# Designing a minibinder against a DUF302 domain protein from Chitinophaga

A proline stands at the start of a short helix in this target, a DUF302 domain-containing protein from Chitinophaga. Leucines and aromatic residues lie around it, with polar side chains farther out. The binder is a helical miniprotein of 92 residues.

Target sequence: MKNAYHTLLLDHPFETVTAAAKTAITDNGWLLLHEINPRQILAGHGYHVPNARQLFFFHPSYLYALWQQDAAAVTEAPLKLLIQEMSPQQTCIRYINIDHHFQGYTENISPIVSSIREQQARVLAQVQATFSS

Starting binder sequence: SKKFSKPQKKMLMQFGRMFYQYAKKNPSQFKKFAKNFKKQNKELRKFFGGGKTKKDREFIEFMEEEERLADIAAYGSDEEFERYMRRIEESS

Predicted complex (target, then binder):
Amino acid sequence: MKNAYHTLLLDHPFETVTAAAKTAITDNGWLLLHEINPRQILAGHGYHVPNARQLFFFHPSYLYALWQQDAAAVTEAPLKLLIQEMSPQQTCIRYINIDHHFQGYTENISPIVSSIREQQARVLAQVQATFSS
Amino acid sequence: SKKFSKPQKKMLMQFGRMFYQYAKKNPSQFKKFAKNFKKQNKELRKFFGGGKTKKDREFIEFMEEEERLADIAAYGSDEEFERYMRRIEESS
């Protein structure tokens, strides 16, 4: 029904898209907190999956703002992008639907959630603009 | 700085340590973050009515302290950062 996640499909190689995503995160005022390489981790356990990268990013001021209004909403932080190789020349980025994930909290967080949505959208728009020509 | 509660100071100390570690590992990337972090925080301020309430003013002051921590982690010496962190922790 309503998707908990959105997908941006890009006709560009995995490494190029991953680099653009990292740049977009920091260009838009987010701290790239952590990266997970699921293929590398799973390969260490004998499992084989396509190339992927999970990027965790957060914003300390947004975290504090959420905490002040509804401490339970901190559960939704940090934000994440999942970048997955679909083919040698096609990569997708999966990211949370902000409105879906923040539905169950006090209405007082709504202005903060709106700002988070706009800022995540700027990250994705910059990635998209990198490849639009 | 002296105006923060004990929980607020604990949070500032945690963010400061995180900023410092990130800055040491990725200096140029963290400088970019610190600059853009302040820029994005100007947008966040708009949602708090310009500090009309006491709660909004306290949030804005905390946010400004986070910005200062990011700047010192990005551009200050290790000694300056540690001194600043001690001042936050010891203020009451």

The proline is the target's P60. The binder's first helix runs past it and touches target L31, F58 and Y64. Its second helix reaches from target T26 across to P111 and S115, and its third lies beside target S61, Y64 and A65. All structures and binding effects described here come from computation, and none was measured in a laboratory.

Each variant is made from the best design so far and compared with it. Mutations are always in the binder.

1. What happens with F to L at position 19, where the binder's first helix rests a phenylalanine against target L31 and P60? The mutation is predicted to diminish binding, and it is dropped. The variant cannot be placed reliably on the target, so its contacts are unknown. Leucine is hydrophobic too, but it may be too small to span the two target residues as the ring does.

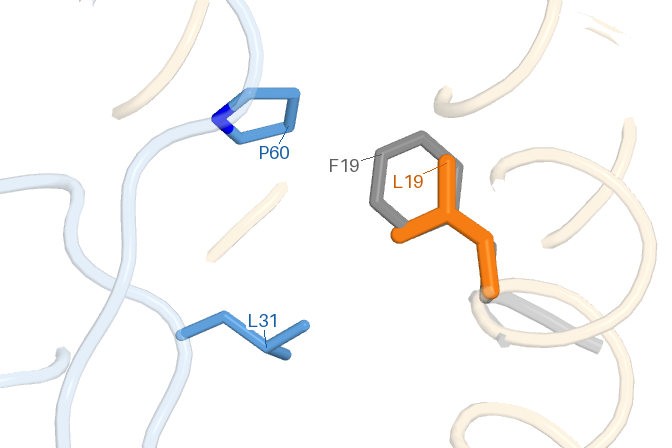
F to L at position 19 is shown with target L31 and P60, with the old side chain gray, the new one orange and the target's residues blue, as in all the close-ups. Dashes in these pictures mark polar contacts in a single prediction; only those that persist from model to model count as bonds in the text.

2. How does leucine do one residue earlier, with M to L at position 18, where methionine touches target L31 and F58? This change is predicted to be harmless but no real gain, so methionine stays. The leucine keeps both partners and also reaches target L33. The two side chains are similar in size and oiliness, and either seems to suit this spot.

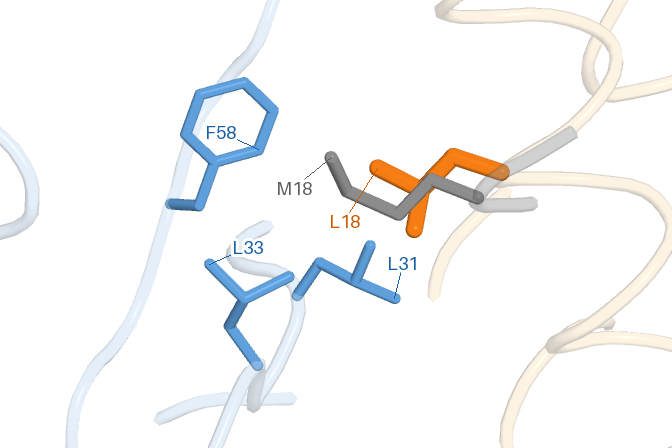
M to L at position 18 is shown with target L31, L33 and F58.

3. In the binder's second helix, F37 lies against target H59 and P60. What follows from F to L at position 37? The variant comes out behind in the prediction and is set aside. No trustworthy arrangement of the complex emerges. Aromatic faces stack well against proline and histidine rings, and leucine probably cannot supply the same flat surface.

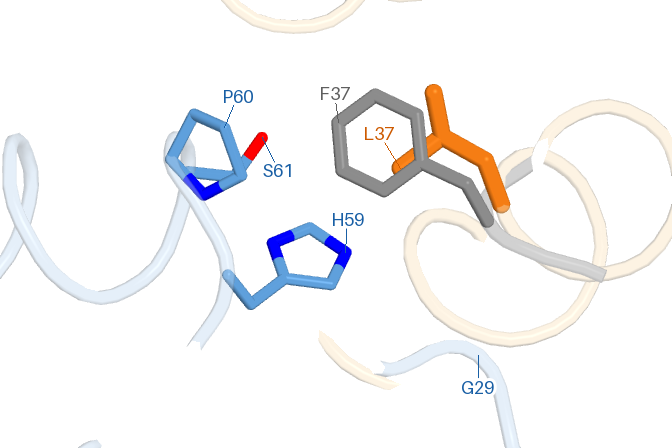
F to L at position 37 is shown with target G29, H59, P60 and S61.

4. Binder Y22, in the first helix, contacts target L31 and L32 and forms a hydrogen bond to the backbone of L32. What does Y to G at position 22 do? It is predicted to diminish binding sharply, so tyrosine remains. The binder's position on the target becomes uncertain. Glycine removes both the ring and the hydroxyl and can also loosen a helix, and this variant cannot tell those effects apart.

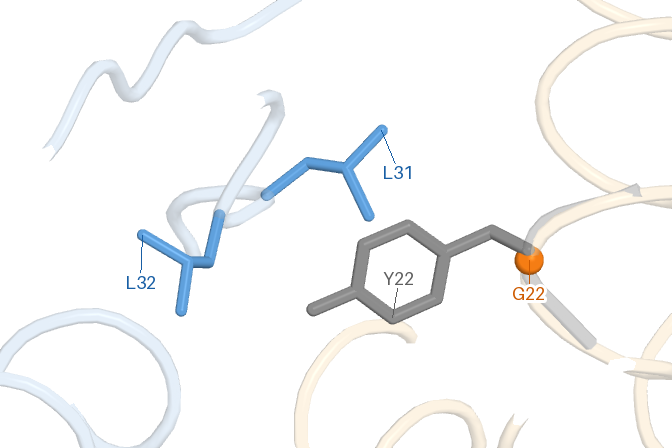
Y to G at position 22 is shown with target L31 and L32, with the variant laid onto the earlier design's pose.

5. What about F to W at position 62, in the third helix, where phenylalanine leans on target Y64? Predicted binding is essentially unchanged, and the mutation is not kept. Tryptophan leans on the same tyrosine. There appears to be room for a larger ring, but the extra surface finds no new partner.

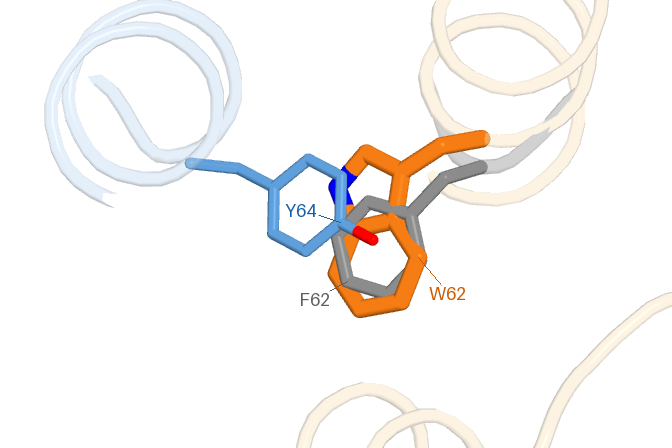
F to W at position 62 is shown with target Y64.

6. Binder M18 touches target L31 and F58, while F47, in the second helix, touches target P111 and S115. How does a variant fare with both M to N at position 18 and F to I at position 47? It comes out about level in the prediction, so the starting design stays. The asparagine has no lasting contact with the target. The isoleucine touches P111 and I112, while binder F48 lets go of I112. Both positions seem tolerant, although a loss at one could be hiding a gain at the other.

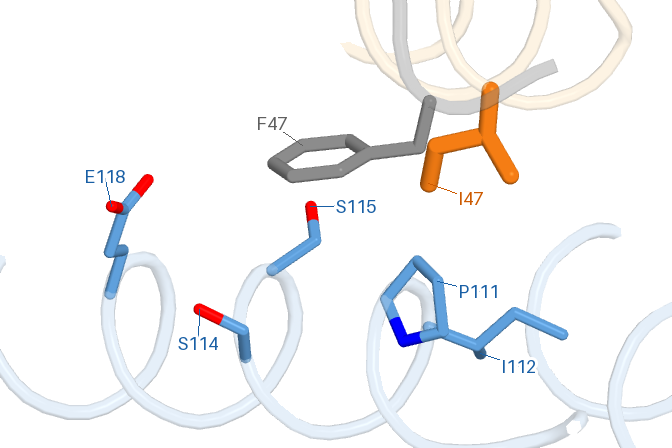
F to I at position 47, one of this variant's two mutations, is shown with target P111, I112, S114, S115 and E118.

7. Binder K55, in the third helix, only grazes target Q69. What is the effect of K to R at position 55? The swap is predicted to make no real difference, and lysine is retained. Arginine grazes Q69 in the same way. Exchanging one long, positive side chain for another at the rim of the interface probably changes little that the target can sense.

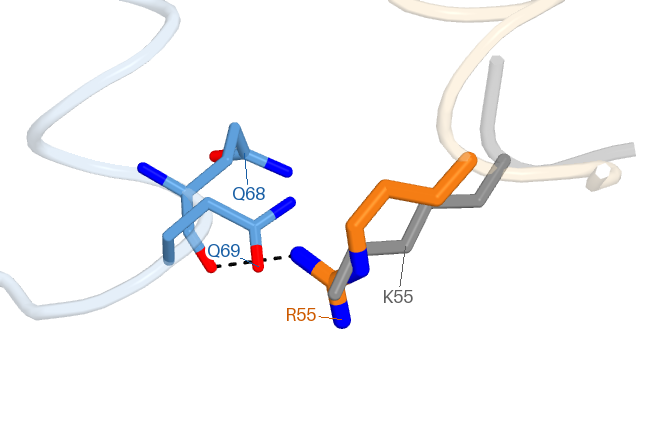
K to R at position 55 is shown with target Q68 and Q69.

8. Binder Q8, in the first helix, lies against target Y64 and hydrogen-bonds to it, and F59, in the third, covers Y64 and A65. What comes of pairing Q to G at position 8 with F to L at position 59? The pair is predicted to boost binding, and this variant becomes the best design so far. The glycine hardly reaches Y64, and the leucine keeps only A65. Elsewhere, binder E58 gains a hydrogen bond to Y64, and binder K55 forms backbone-mediated hydrogen bonds with target Q68. Binder Q29 loses touch with target T26, as does binder M63 with target S61. Smaller side chains around Y64 may let the third helix settle differently, but neither mutation can be credited alone.

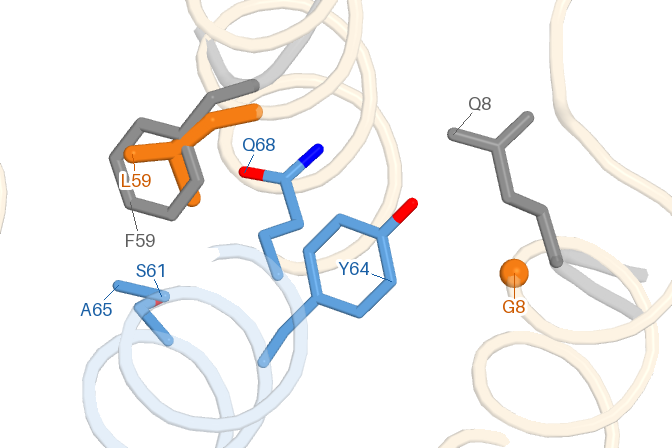
Q to G at position 8 and F to L at position 59 are shown with target S61, Y64, A65 and Q68.

9. Binder F62 still rests on target Y64. How does F to E at position 62 turn out? It is predicted to be harmful and is discarded. Glutamate still touches Y64, and binder M63 regains target S61, but the bonds from binder E58 to Y64 and from the K55 backbone to target Q68 disappear. Since tryptophan was tolerated here, the position seems to prefer a broad, uncharged surface beside the tyrosine.

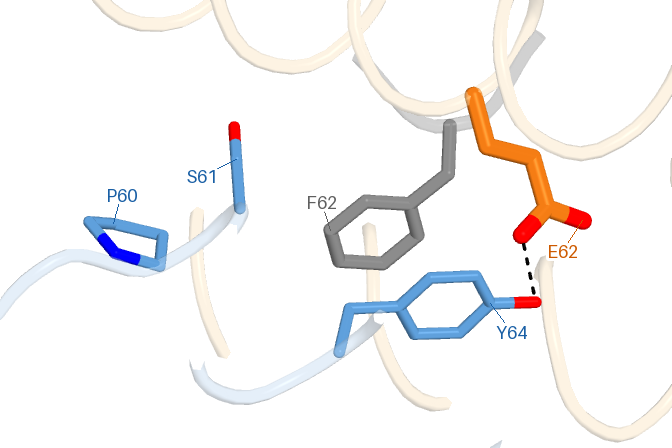
F to E at position 62 is shown with target P60, S61 and Y64.

10. In the first helix, binder M11 lies against target Y64 and W67. What results from M to K at position 11? This variant falls behind in the prediction, so methionine stays. Lysine keeps W67 but loses Y64, and the E58 and K55 backbone bonds again vanish. Although similar in length, lysine ends in a charge that favors water, which may keep it from nestling against both rings.

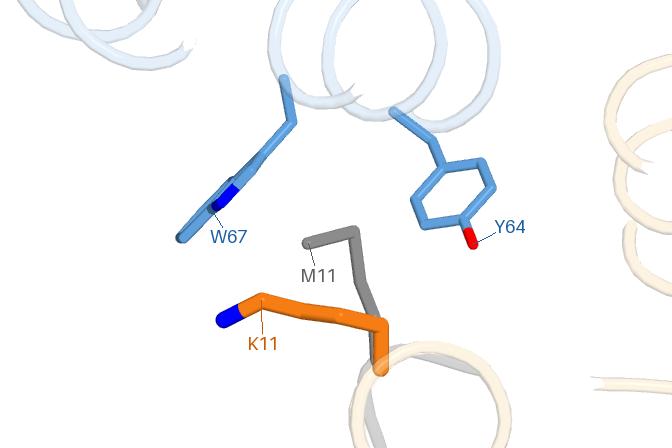
M to K at position 11 is shown with target Y64 and W67.

11. Binder E43, in the second helix, brushes target Q119 and R122, and E58, in the third, hydrogen-bonds to target Y64. What happens with E to S at position 43 together with E to F at position 58? Predicted binding drops steeply, and neither mutation is carried forward. The serine only skims target E118 and Q119, the phenylalanine finds no stable partner, and the bond from the K55 backbone to target Q68 is lost. Removing a negative charge near R122 could matter, as could disturbing the third helix, but the two changes cannot be separated.

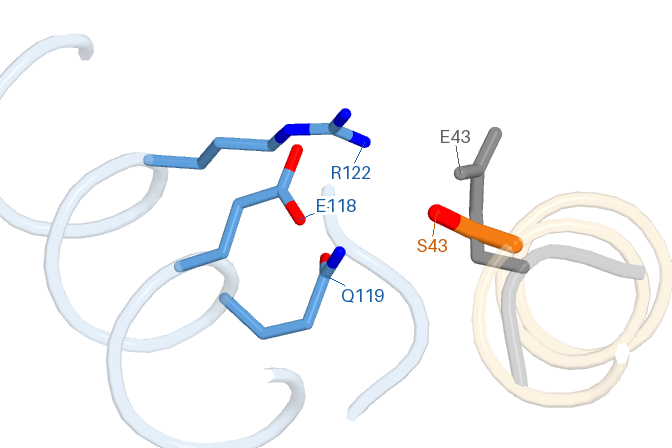
E to S at position 43, one of this variant's two mutations, is shown with target E118, Q119 and R122.

12. Binder F47 sits against target P111 and S115. What does F to M at position 47 bring? The mutation is predicted to be helpful, and it joins the best design so far. Methionine touches the same two residues, while the bond from binder E58 to target Y64 is lost, so that bond seems dispensable. The contacts do not explain the gain, though a flexible chain may fit this helical surface better than a rigid ring.

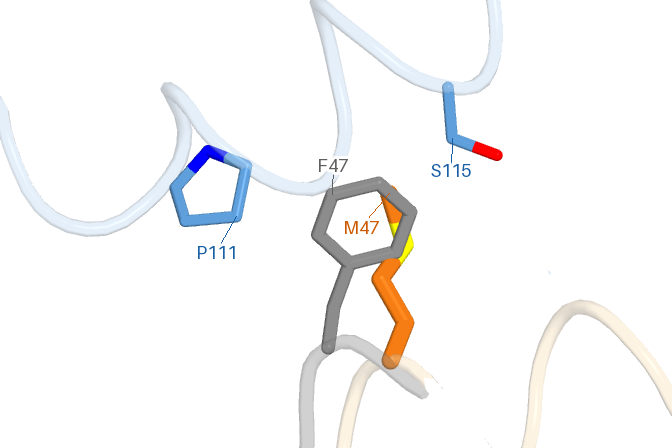
F to M at position 47 is shown with target P111 and S115.

13. In the first helix, binder P7 has no consistent target contact, whereas F15 fits against target F58, P60 and L63. How does P to T at position 7 fare alongside F to R at position 15? The variant comes out far behind in the prediction and is rejected. It has no dependable placement on the target. A charge in that hydrophobic cluster is the likelier cause, but this pair alone cannot show it.

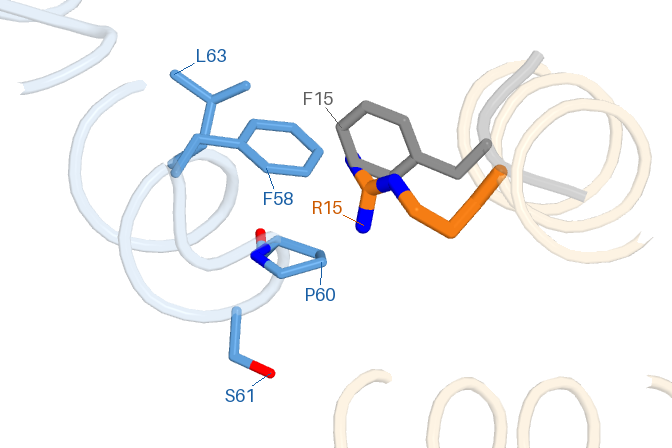
F to R at position 15, one of this variant's two mutations, is shown with target F58, P60, S61 and L63.

14. Binder E66, in the third helix, touches target P60 and hydrogen-bonds to both the side chain and the backbone of S61. What is the result of E to W at position 66? It is predicted to diminish binding, and the best design so far is unchanged. Tryptophan keeps P60 but makes no bonds to S61. The first helix also rearranges its contacts: binder F15 loses P60, M18 trades target F58 for L33, F19 picks up F58, and S5 bonds to target Y64. The bulky ring may crowd the other side chains around the proline.

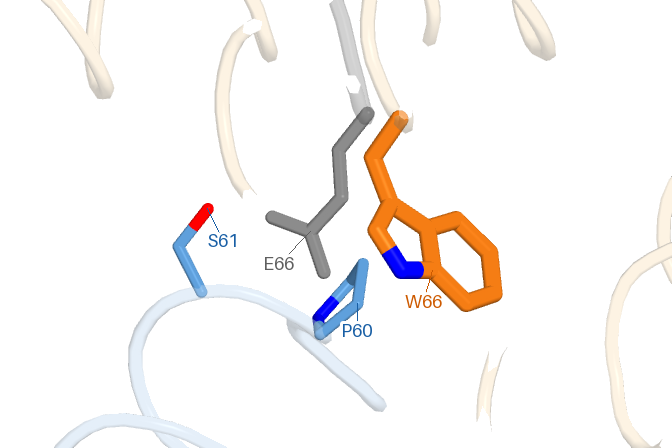
E to W at position 66 is shown with target P60 and S61.

15. What does F to R at position 15 do by itself, replacing the ring that meets target F58, P60 and L63? It is predicted to be very harmful, so phenylalanine stays. Once more the complex has no reliable arrangement. This mutation is therefore enough to account for the loss in variant 13, probably because arginine would have to bury its charge among nonpolar side chains.

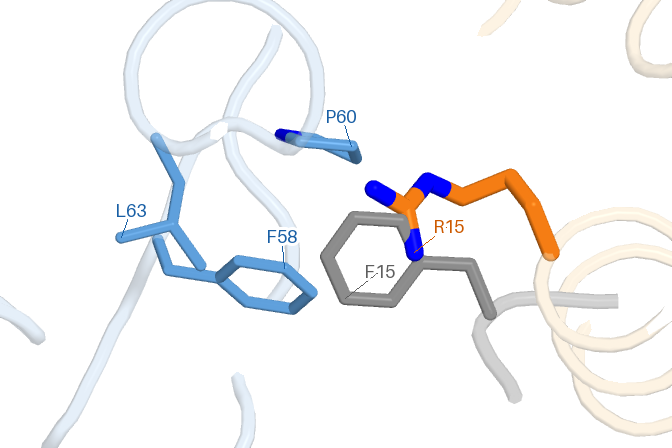
F to R at position 15 is shown with target F58, P60 and L63.

16. In the second helix, binder F33 covers target G29, W30 and L31. Where does F to E at position 33 lead? The variant trails in the prediction and is not kept. Glutamate leaves that stretch and touches target T26 instead. Binder F15 and M18 lose target F58 and F19 loses P60, despite new contacts from binder M18, F37 and F62. A charged side chain seems a poor cover for this patch, and its departure may unsettle the neighboring packing.

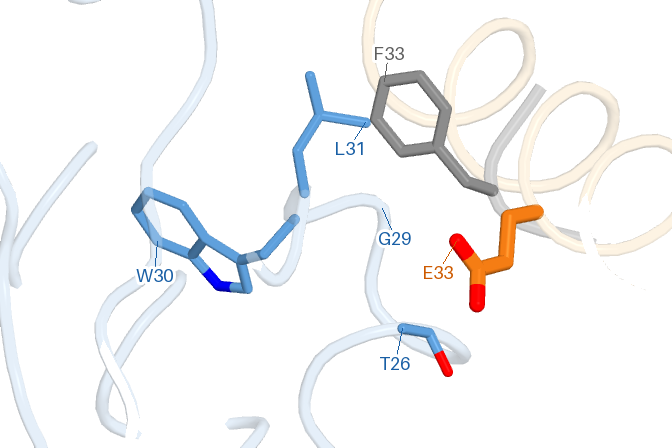
F to E at position 33 is shown with target T26, G29, W30 and L31.

17. And what of F to H at position 33, which puts a different ring in place of the one on target G29, W30 and L31? This is predicted to diminish binding greatly, and phenylalanine again remains. Histidine keeps those contacts and adds a hydrogen bond to the W30 backbone. However, binder Y22 loses both its packing and its hydrogen bond with target L32, and binder F30 loses L31. Fresh contacts from binder M18, Q40 and L44 evidently do not compensate. Together with the glutamate result, this suggests that the position needs a nonpolar side chain, and that a new hydrogen bond can cost more nearby than it gains.

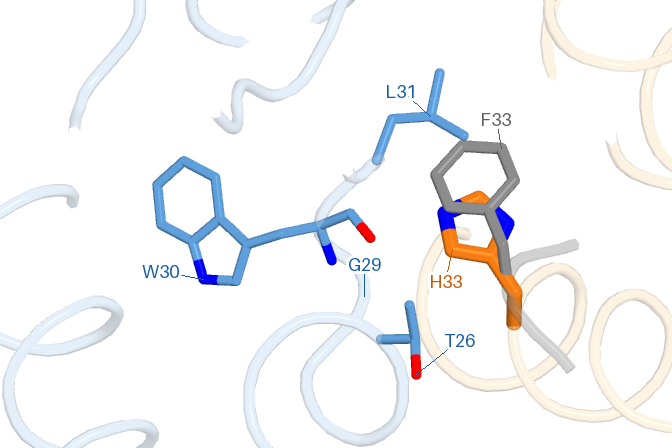
F to H at position 33 is shown with target T26, G29, W30 and L31.

18. Binder E66 still touches target P60 and hydrogen-bonds to S61. What follows from E to M at position 66? The variant comes out ahead in the prediction and becomes the best design so far. Methionine keeps P60 and gives up the bonds to S61, while binder F62 gains P60 and M18 gains target L33. Tryptophan gave up the same bonds and did worse, so the difference probably lies in shape. A slim, flexible chain may cover the proline without crowding it, while avoiding the cost of partly burying a charge.

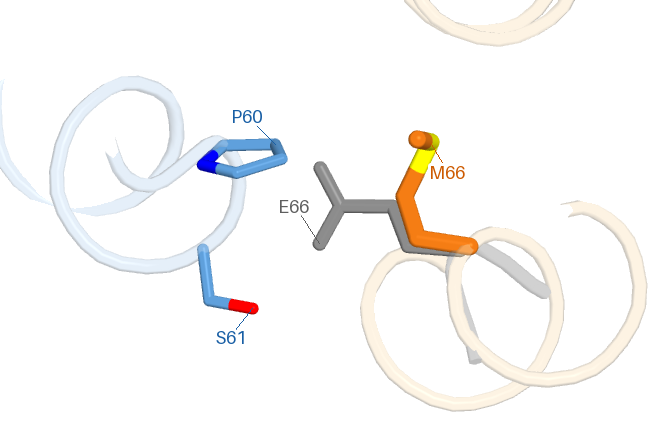
E to M at position 66 is shown with target P60 and S61.

Variant 18 is the best design overall. It carries Q to G at position 8, F to M at position 47, F to L at position 59 and E to M at position 66. It is predicted to bind far better than the starting design, and its interface is modelled with confidence.

Final binder sequence: SKKFSKPGKKMLMQFGRMFYQYAKKNPSQFKKFAKNFKKQNKELRKMFGGGKTKKDRELIEFMEEMERLADIAAYGSDEEFERYMRRIEESS

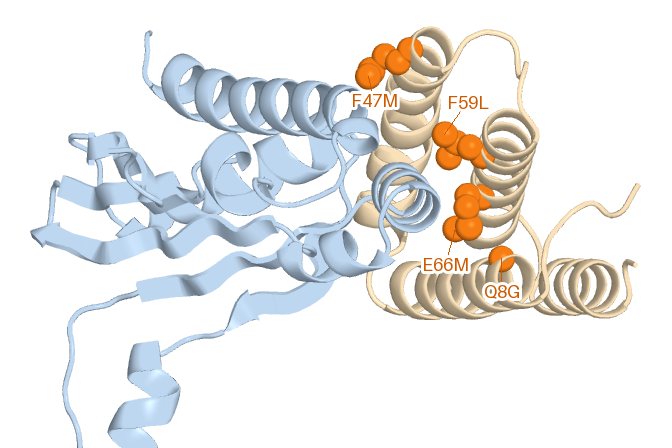
The whole final complex is shown with the target pale blue, the binder pale orange and the side chains that differ from the start as orange spheres.

The predictions favor a hydrophobic, largely aromatic cover over target P60 and the nearby L31 and F58. Binder F15, F19, F33 and F37 carry this core, and Y22 extends it with a hydrogen bond to the backbone of target L32. Beside target Y64 and W67, the favored residues are methionine at binder position 11 and phenylalanine or tryptophan at 62. Flexible methionines are preferred at 47, against target P111 and S115, and at 66, against P60. The smaller glycine at 8 and leucine at 59 are supported only as a pair, while positions 18 and 55 appear tolerant of the changes tried.

The predictions argue against charges at binder positions 11, 15, 33 and 62, histidine at 33, smaller side chains at 19, 22 and 37, and a bulky ring at 66. They also disfavor putting serine at 43 and phenylalanine at 58 together, and in the final model binder E43 forms a salt bridge with target R122. Overall, they favor well-fitted nonpolar side chains at the center of this site, even where that means giving up a hydrogen bond.